Substitutions in a nanobody against a Vibrionaceae chitinase

The target is a chitinase from Vibrionaceae, possibly a single domain of it: MDNMFAMTYDFLGGWGAQTGHLTNLHATKRSWWGQGADVFIEQMIDLGVPAEKLVLGAAYYGRGWEGTKDFDGKLPTGSLVSDKGASFGTDIEEPGYFMYWDLKRNYTSEQGYQYGYDEASEAPFLWHPKKQIYITFEDKRSVKAKTEWAKEKGLAGVFTWELSGDVDGEMTEVIHQTINN

The starting nanobody, numbered sequentially rather than by an antibody scheme: QVQLVESGGGVVQPGRSLRLSCAASGSISSFFYIGWYRQAPGKQRELVASILIGVGRINYADSVKGRFTISRDNSKNTMYLQMNSLKPEDTAVYYCYADRGGGVIYINDGEYSYWGQGTQVTVSS

Predicted complex (target, then binder):
Amino acid sequence: MDNMFAMTYDFLGGWGAQTGHLTNLHATKRSWWGQGADVFIEQMIDLGVPAEKLVLGAAYYGRGWEGTKDFDGKLPTGSLVSDKGASFGTDIEEPGYFMYWDLKRNYTSEQGYQYGYDEASEAPFLWHPKKQIYITFEDKRSVKAKTEWAKEKGLAGVFTWELSGDVDGEMTEVIHQTINN
Amino acid sequence: QVQLVESGGGVVQPGRSLRLSCAASGSISSFFYIGWYRQAPGKQRELVASILIGVGRINYADSVKGRFTISRDNSKNTMYLQMNSLKPEDTAVYYCYADRGGGVIYINDGEYSYWGQGTQVTVSS
Repeated sequence: MDNMFAMTYDFLGGWGAQTGHLTNLHATKRSWWGQGADVFIEQMIDLGVPAEKLVLGAAYYGRGWEGTKDFDGKLPTGSLVSDKGASFGTDIEEPGYFMYWDLKRNYTSEQGYQYGYDEASEAPFLWHPKKQIYITFEDKRSVKAKTEWAKEKGLAGVFTWELSGDVDGEMTEVIHQTINN
Repeated sequence: QVQLVESGGGVVQPGRSLRLSCAASGSISSFFYIGWYRQAPGKQRELVASILIGVGRINYADSVKGRFTISRDNSKNTMYLQMNSLKPEDTAVYYCYADRGGGVIYINDGEYSYWGQGTQVTVSS
């Protein structure tokens, strides 16, 4: 029996009117439609898919919005109203899509981006209050959490969409190190 | 099926050098991640050094930086660990590891990941 690849990403993106998590590990009260990688996997197991045949998805990218309004300077997930998905991105032909390497190199605190991490959901985000940009993504901390969870659940492994997002190898290295500890 | 076989371990005095080899019975050019791990008695297995092939990212544990060098020779299907300035704390069984991971990294799958049987390194005064 072949492994089944759980596409536990793209839970939300610029096609929605509100910001939220793209690829959060844990569903919380604030998750869009109750989505999370854990709920998705547990539903497949409940439907009879053996845990050892499931491969958990990690995103080597992010998705973003522009025109996000600052309601009170706080950035919880799913609370910002946006005008639209970002009209820019890593590739001019794929607006609102940001490869992980691009986020690491070009969306820094020196450029006005604030990093946040939703600990309950295990999901990172970037926010620029002046430019009104919000980006949901995946990072070393969240892929470590996903990989630990996959080991605890007895899953087959972790896969990524997609390798070119991690040109320095730091995300892939974290997954390998976490699996082999 | 690929087999990994370590060699080059032994007993040496502190400050001396050893070179470990890990020979693969098949091509290592198809591997995505290769590395050396070690386990001392009563301790958890730890990463010593690794290479992400393709990207070329090399990583060393802090305890061995500047003393150990990982390398490979694709034409010989062999990975190496040069261990200089050895200390008693380096005493352990050393294992080579390789996998074909890439965009998929499996937790327990003998078709995608391989461990050697280990070689003992003992550094004693």

All structures and effects on binding described here are computed, not measured.

Is there any predicted binding benefit from Y33P+V55I+G103P?

Result: None, it is a major liability, and the mutant has no reliable modelled pose. In the parent, meaning the best design so far, binder Y33 in CDR1 rests against target H176, binder V55 in CDR2 touches target D168, and binder G103 in CDR3 forms a backbone hydrogen bond with target T160. Proline lacks an amide hydrogen and restricts the backbone, which could disturb that bond, but the three substitutions cannot be judged separately.

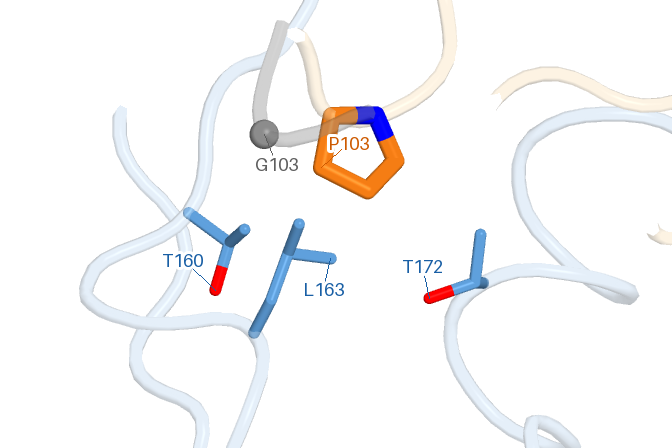
G103P laid onto the parent's pose near target T160, L163 and T172, with the old side chain gray, the new one orange and target residues blue. Here and below, any dashes link polar atoms that lie close in one sampled model; the text follows the consensus of the predictions, so the two can differ.

Briefly: I107S and predicted binding?

Result: Impairs it severely, leaving no dependable pose. Binder I107 in CDR3 nestles among target A150, K151, A156, G157 and I179 and makes a backbone hydrogen bond with A156. Serine could still form that bond, so the likely problem is that a small polar side chain cannot fill this largely nonpolar site.

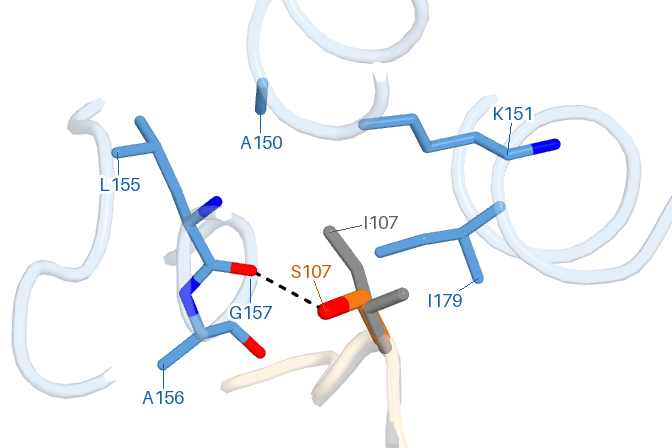
I107S among target A150, K151, L155, A156, G157 and I179.

Is Y97E expected to enhance or reduce affinity?

Result: Expected to reduce it sharply, with no convincing complex. Binder Y97, at the base of CDR3, lies against target N180, as does the binder's framework residue Y37. Glutamate replaces a broad ring with a charge, probably a poor exchange where the contact depends on close packing.

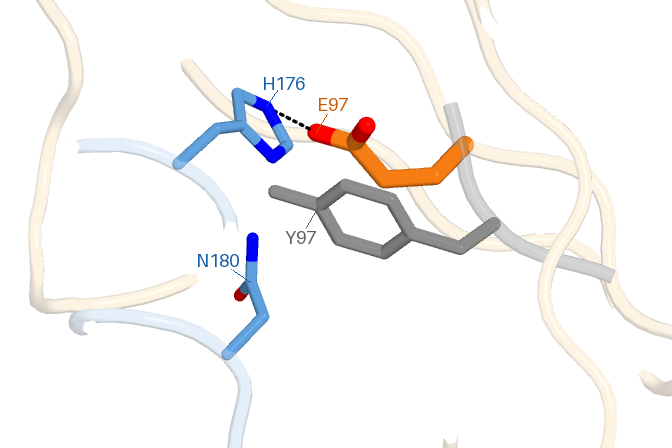
Y97E beside target H176 and N180.

Does Y33H+D99L+G103P bring any predicted benefit?

Result: No, it is a heavy liability, and the binder cannot be placed reliably. The parent's Y33 and D99 both meet target H176, D99 through a hydrogen bond that leucine's side chain cannot make. Proline again replaces the glycine bonded to target T160. That shared substitution is a suspect, though neither mutant isolates it.

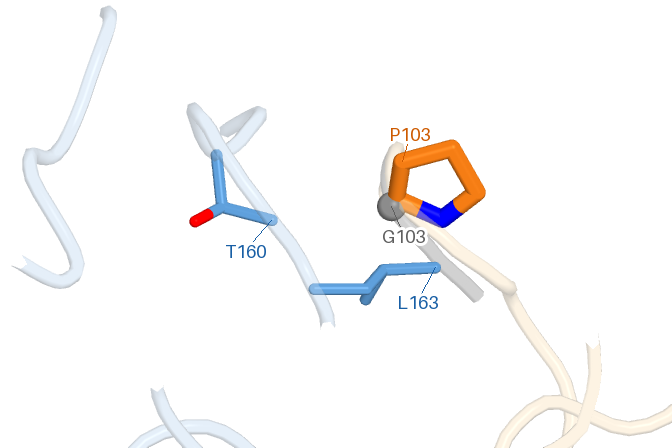
G103P near target T160 and L163.

In short, what does Y106V do to modelled binding?

Result: Impairs it greatly, and no trustworthy pose emerges. Binder Y106 contacts target A156 and sits between I105 and I107, whose backbones pair with a target strand and the residues leading into it. Valine suits strands well, so the loss of the larger aromatic side chain is a likelier cause than backbone preference.

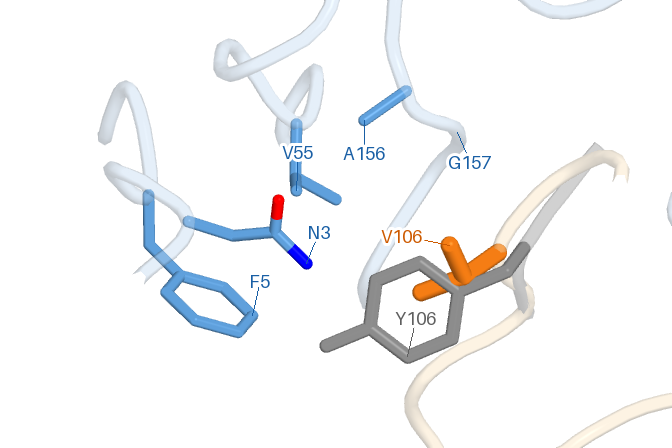
Y106V with target N3, F5, V55, A156 and G157.

Should R57K be affinity-enhancing or affinity-reducing?

Result: Expected to be strongly enhancing, and this mutant becomes the parent. Binder R57 in CDR2 hydrogen-bonds to the backbone of target D168, touches G169 and E170, and forms a salt bridge with E173. Lysine keeps the positive charge but lies against D168 alone. Meanwhile binder Y33 gains a hydrogen bond and packing with target E173, binder F32 reaches target H176, and binder Y106 loosens from target A156. Removing arginine may free E173 for a better partnership with Y33.

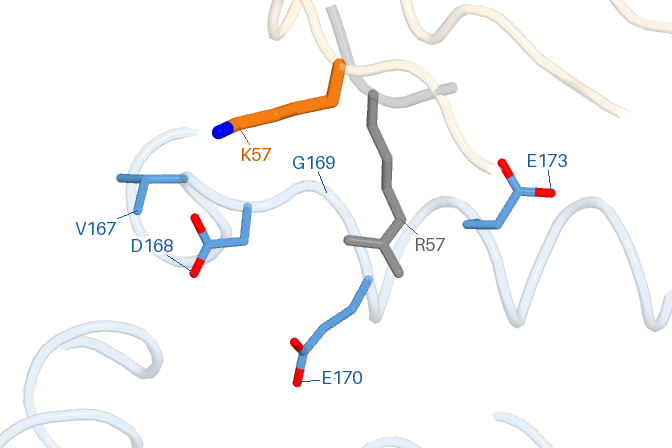
R57K beside target V167, D168, G169, E170 and E173.

Is any binding benefit predicted from D99Y+G102R+Y106F?

Result: Yes, a clear one, and all three CDR3 substitutions pass into the new parent. Binder Y99 trades aspartate's hydrogen bond with target H176 for packing against it, a natural role for an aromatic ring. Binder F106 settles against target A156, which tyrosine only grazes in the preceding parent. Position 102 just brushes target L163 as either glycine or arginine. Binder F32 loses contact with target H176, and binder V55 with target V167. The new ring contacts may explain the gain, but no one substitution can take the credit.

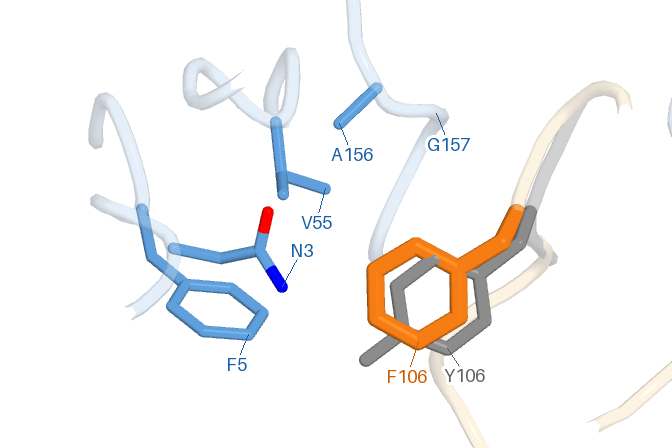
Y106F with target N3, F5, V55, A156 and G157.

Briefly: Y99L and computed binding?

Result: Impairs it badly, with no credible pose. The parent's Y99 leans on target H176. Since aspartate also supports a complex here, the site seems to accept either a hydrogen-bonding partner or a flat ring for the histidine, and leucine offers neither.

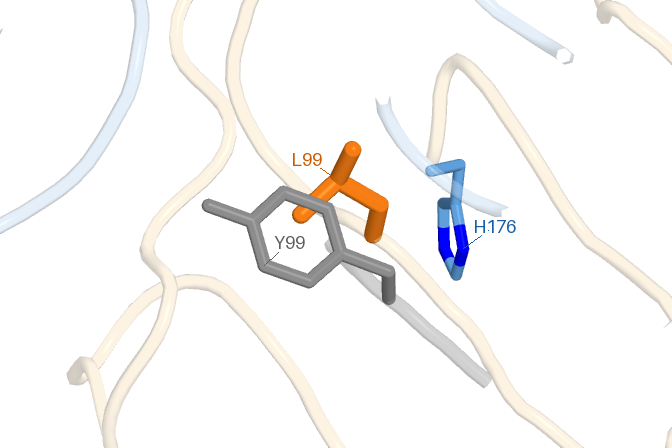
Y99L next to target H176.

Is Y33A+Y99Q+F106L expected to raise or lower affinity?

Result: Expected to lower it steeply, and the modelled placement becomes unreliable. Three binder rings go at once: Y33, which hydrogen-bonds to target E173 and touches H176; Y99, also against H176; and F106, against target A156. The smaller replacements probably leave these surfaces poorly covered, though their individual costs are unknown.

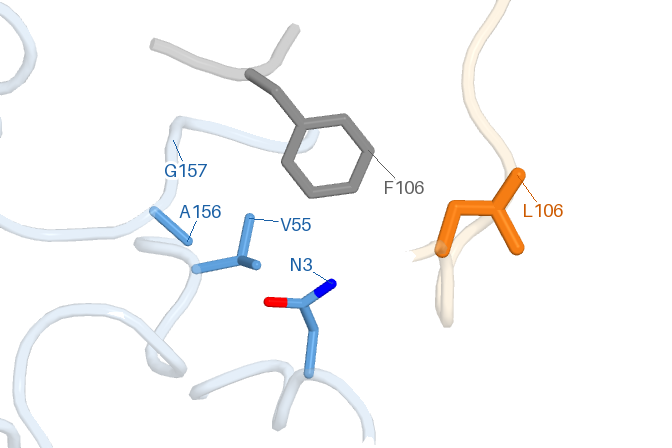
F106L laid onto the parent's pose near target N3, V55, A156 and G157.

Does S50F offer any predicted binding benefit?

Result: None, it is a serious liability that yields no well-defined complex. In the parent, binder S50 in CDR2 hydrogen-bonds to target E173, alongside binder Y33. Phenylalanine removes the hydroxyl and probably crowds the glutamate with a bulky nonpolar ring.

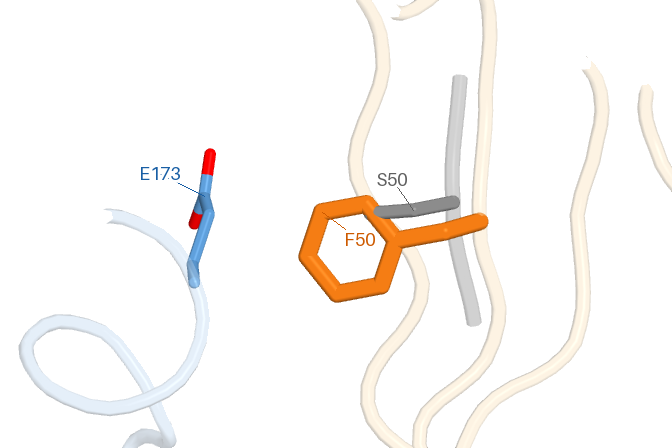
S50F beside target E173.

How does L52R affect predicted binding?

Result: Impairs it drastically, leaving the pose uncertain. Binder L52 in CDR2 covers target G169 and T172, where a loop runs into a helix. The acidic target residues nearby might seem to invite arginine, but this spot appears to prefer a compact nonpolar side chain that can lie close to the glycine.

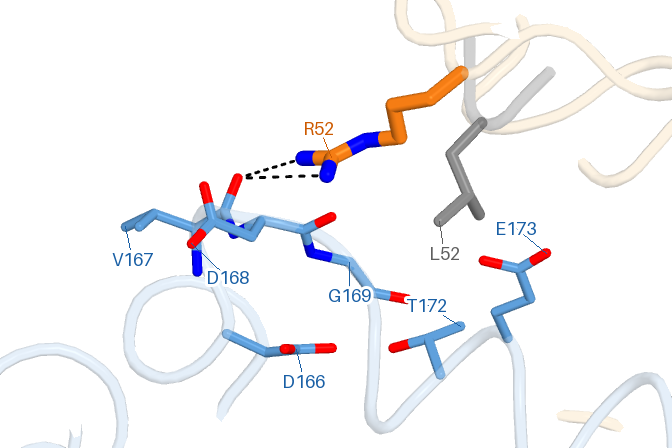
L52R near target D166, V167, D168, G169, T172 and E173.

Is L52S+N59K+G103I likely to enhance or reduce affinity?

Result: Expected to reduce it greatly, with no dependable binding arrangement. Serine shrinks the binder's cover over target G169 and T172, lysine replaces the asparagine touching target E173, and isoleucine adds branched bulk at the backbone bond to target T160. Any of these could be responsible, and whatever attraction lysine has for E173 does not rescue the combination.

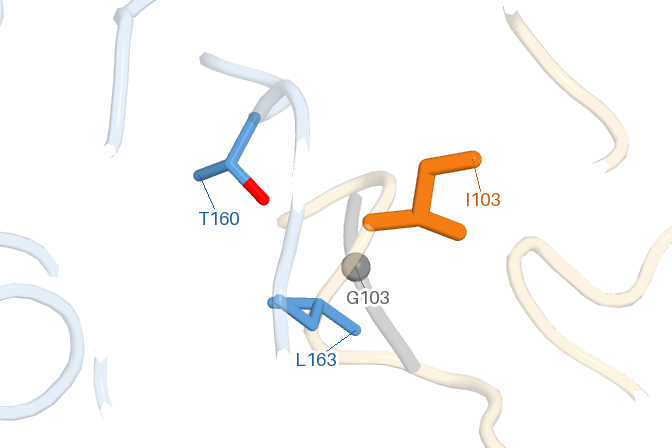
G103I near target T160 and L163.

Any predicted binding benefit from I105L?

Result: None, it is a large liability, although a pose is still modelled. Binder I105 makes a backbone hydrogen bond with target V158 and presses its side chain against helix residues I175, H176 and I179. Leucine keeps all of these except I179, while the binder's framework L47 gains a contact with target E173. The shifted branch point may fit less snugly, but such modest contact changes do not explain so large a drop.

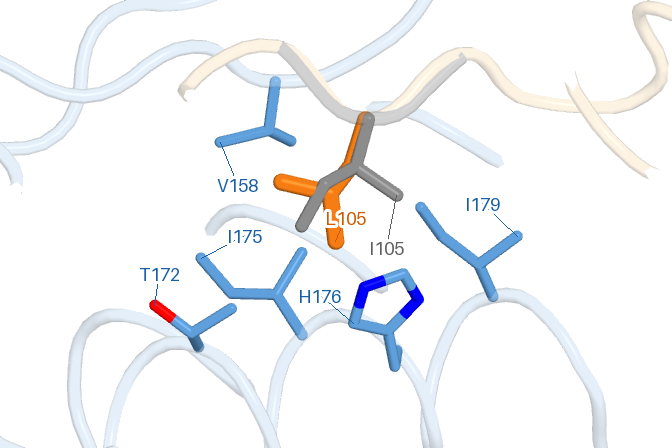
I105L among target V158, T172, I175, H176 and I179.

Briefly: K57N+Y97R+G103T and modelled binding?

Result: Impairs it severely, and no pose is convincing. In the current parent, binder K57 forms a salt bridge with target D168, which neutral asparagine cannot keep. Arginine removes the binder ring that meets target N180, and threonine puts a branched side chain at the backbone bond to target T160. Each is a plausible cost, but their shares cannot be separated.

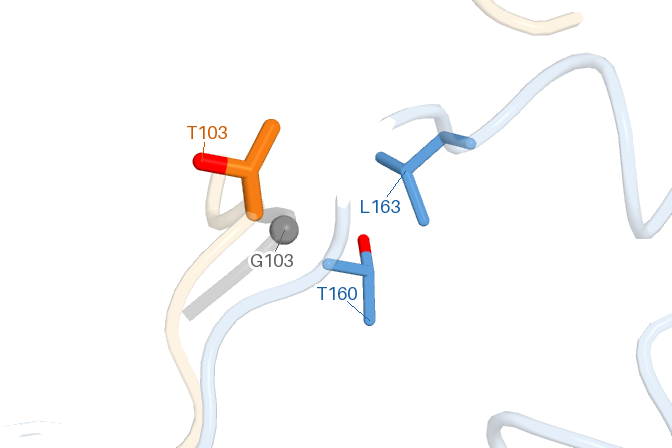
G103T near target T160 and L163.

Is I105Y expected to be affinity-enhancing or affinity-reducing?

Result: Expected to be clearly enhancing, and the substitution is kept. Binder Y105 retains the backbone bond to target V158 and the contacts with I175 and H176, giving up I179 and reaching T172 instead. Binder K57 also stops packing against target D168. Leucine loses I179 too, so that contact alone cannot decide the outcome. More likely, the larger ring compensates by extending along the helix to T172, which leucine does not do.

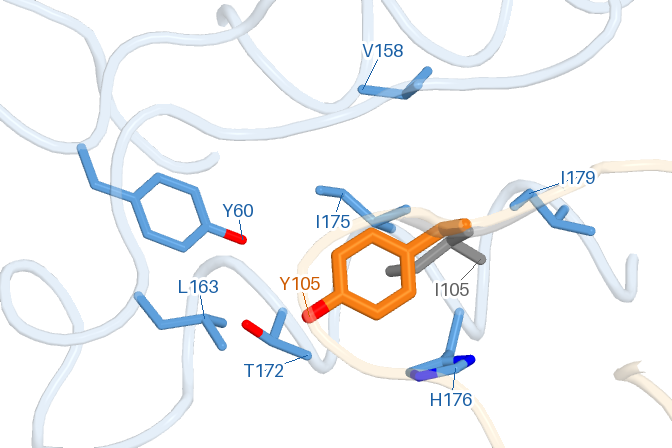
I105Y among target Y60, V158, L163, T172, I175, H176 and I179.

This mutant is the best design overall. It carries R57K+D99Y+G102R+I105Y+Y106F, has a confidently modelled interface, and is predicted to bind far better than the starting nanobody.

Its sequence is: QVQLVESGGGVVQPGRSLRLSCAASGSISSFFYIGWYRQAPGKQRELVASILIGVGKINYADSVKGRFTISRDNSKNTMYLQMNSLKPEDTAVYYCYAYRGRGVYFINDGEYSYWGQGTQVTVSS

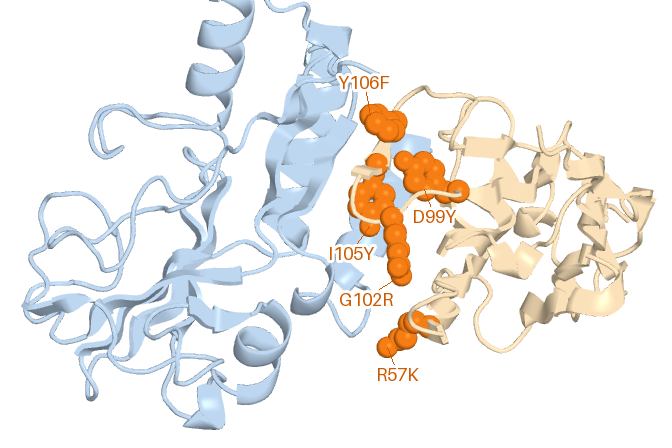
The final complex, with the target pale blue, the binder pale orange and the side chains that differ from the start as orange spheres.

For this target, the predictions favor a CDR3 that runs along the strand edge, with backbone hydrogen bonds from binder positions 103, 105 and 107 to target T160, V158 and A156. Its side chains do best as large, mostly nonpolar groups: tyrosine at 105 against the helix, an aromatic ring at 106 by target A156, and isoleucine at 107 between target A150 and I179. Glycine is the safest choice at 103, although its replacements appear only in combinations. Binder R102 touches target L163 in the final model, but its own value is untested.

Along the target helix, the predictions favor hydroxyls from binder Y33 and S50 for E173, the rings of Y33 and Y99 for H176, and those of Y37 and Y97 for N180. Binder L52 suits the patch at target G169 and T172, and lysine is preferred to arginine at binder position 57, near the acidic loop. They argue against a small polar residue at 107, valine at 106, leucine at 99 or 105, a bulky ring at 50, and charged replacements at 52 or 97.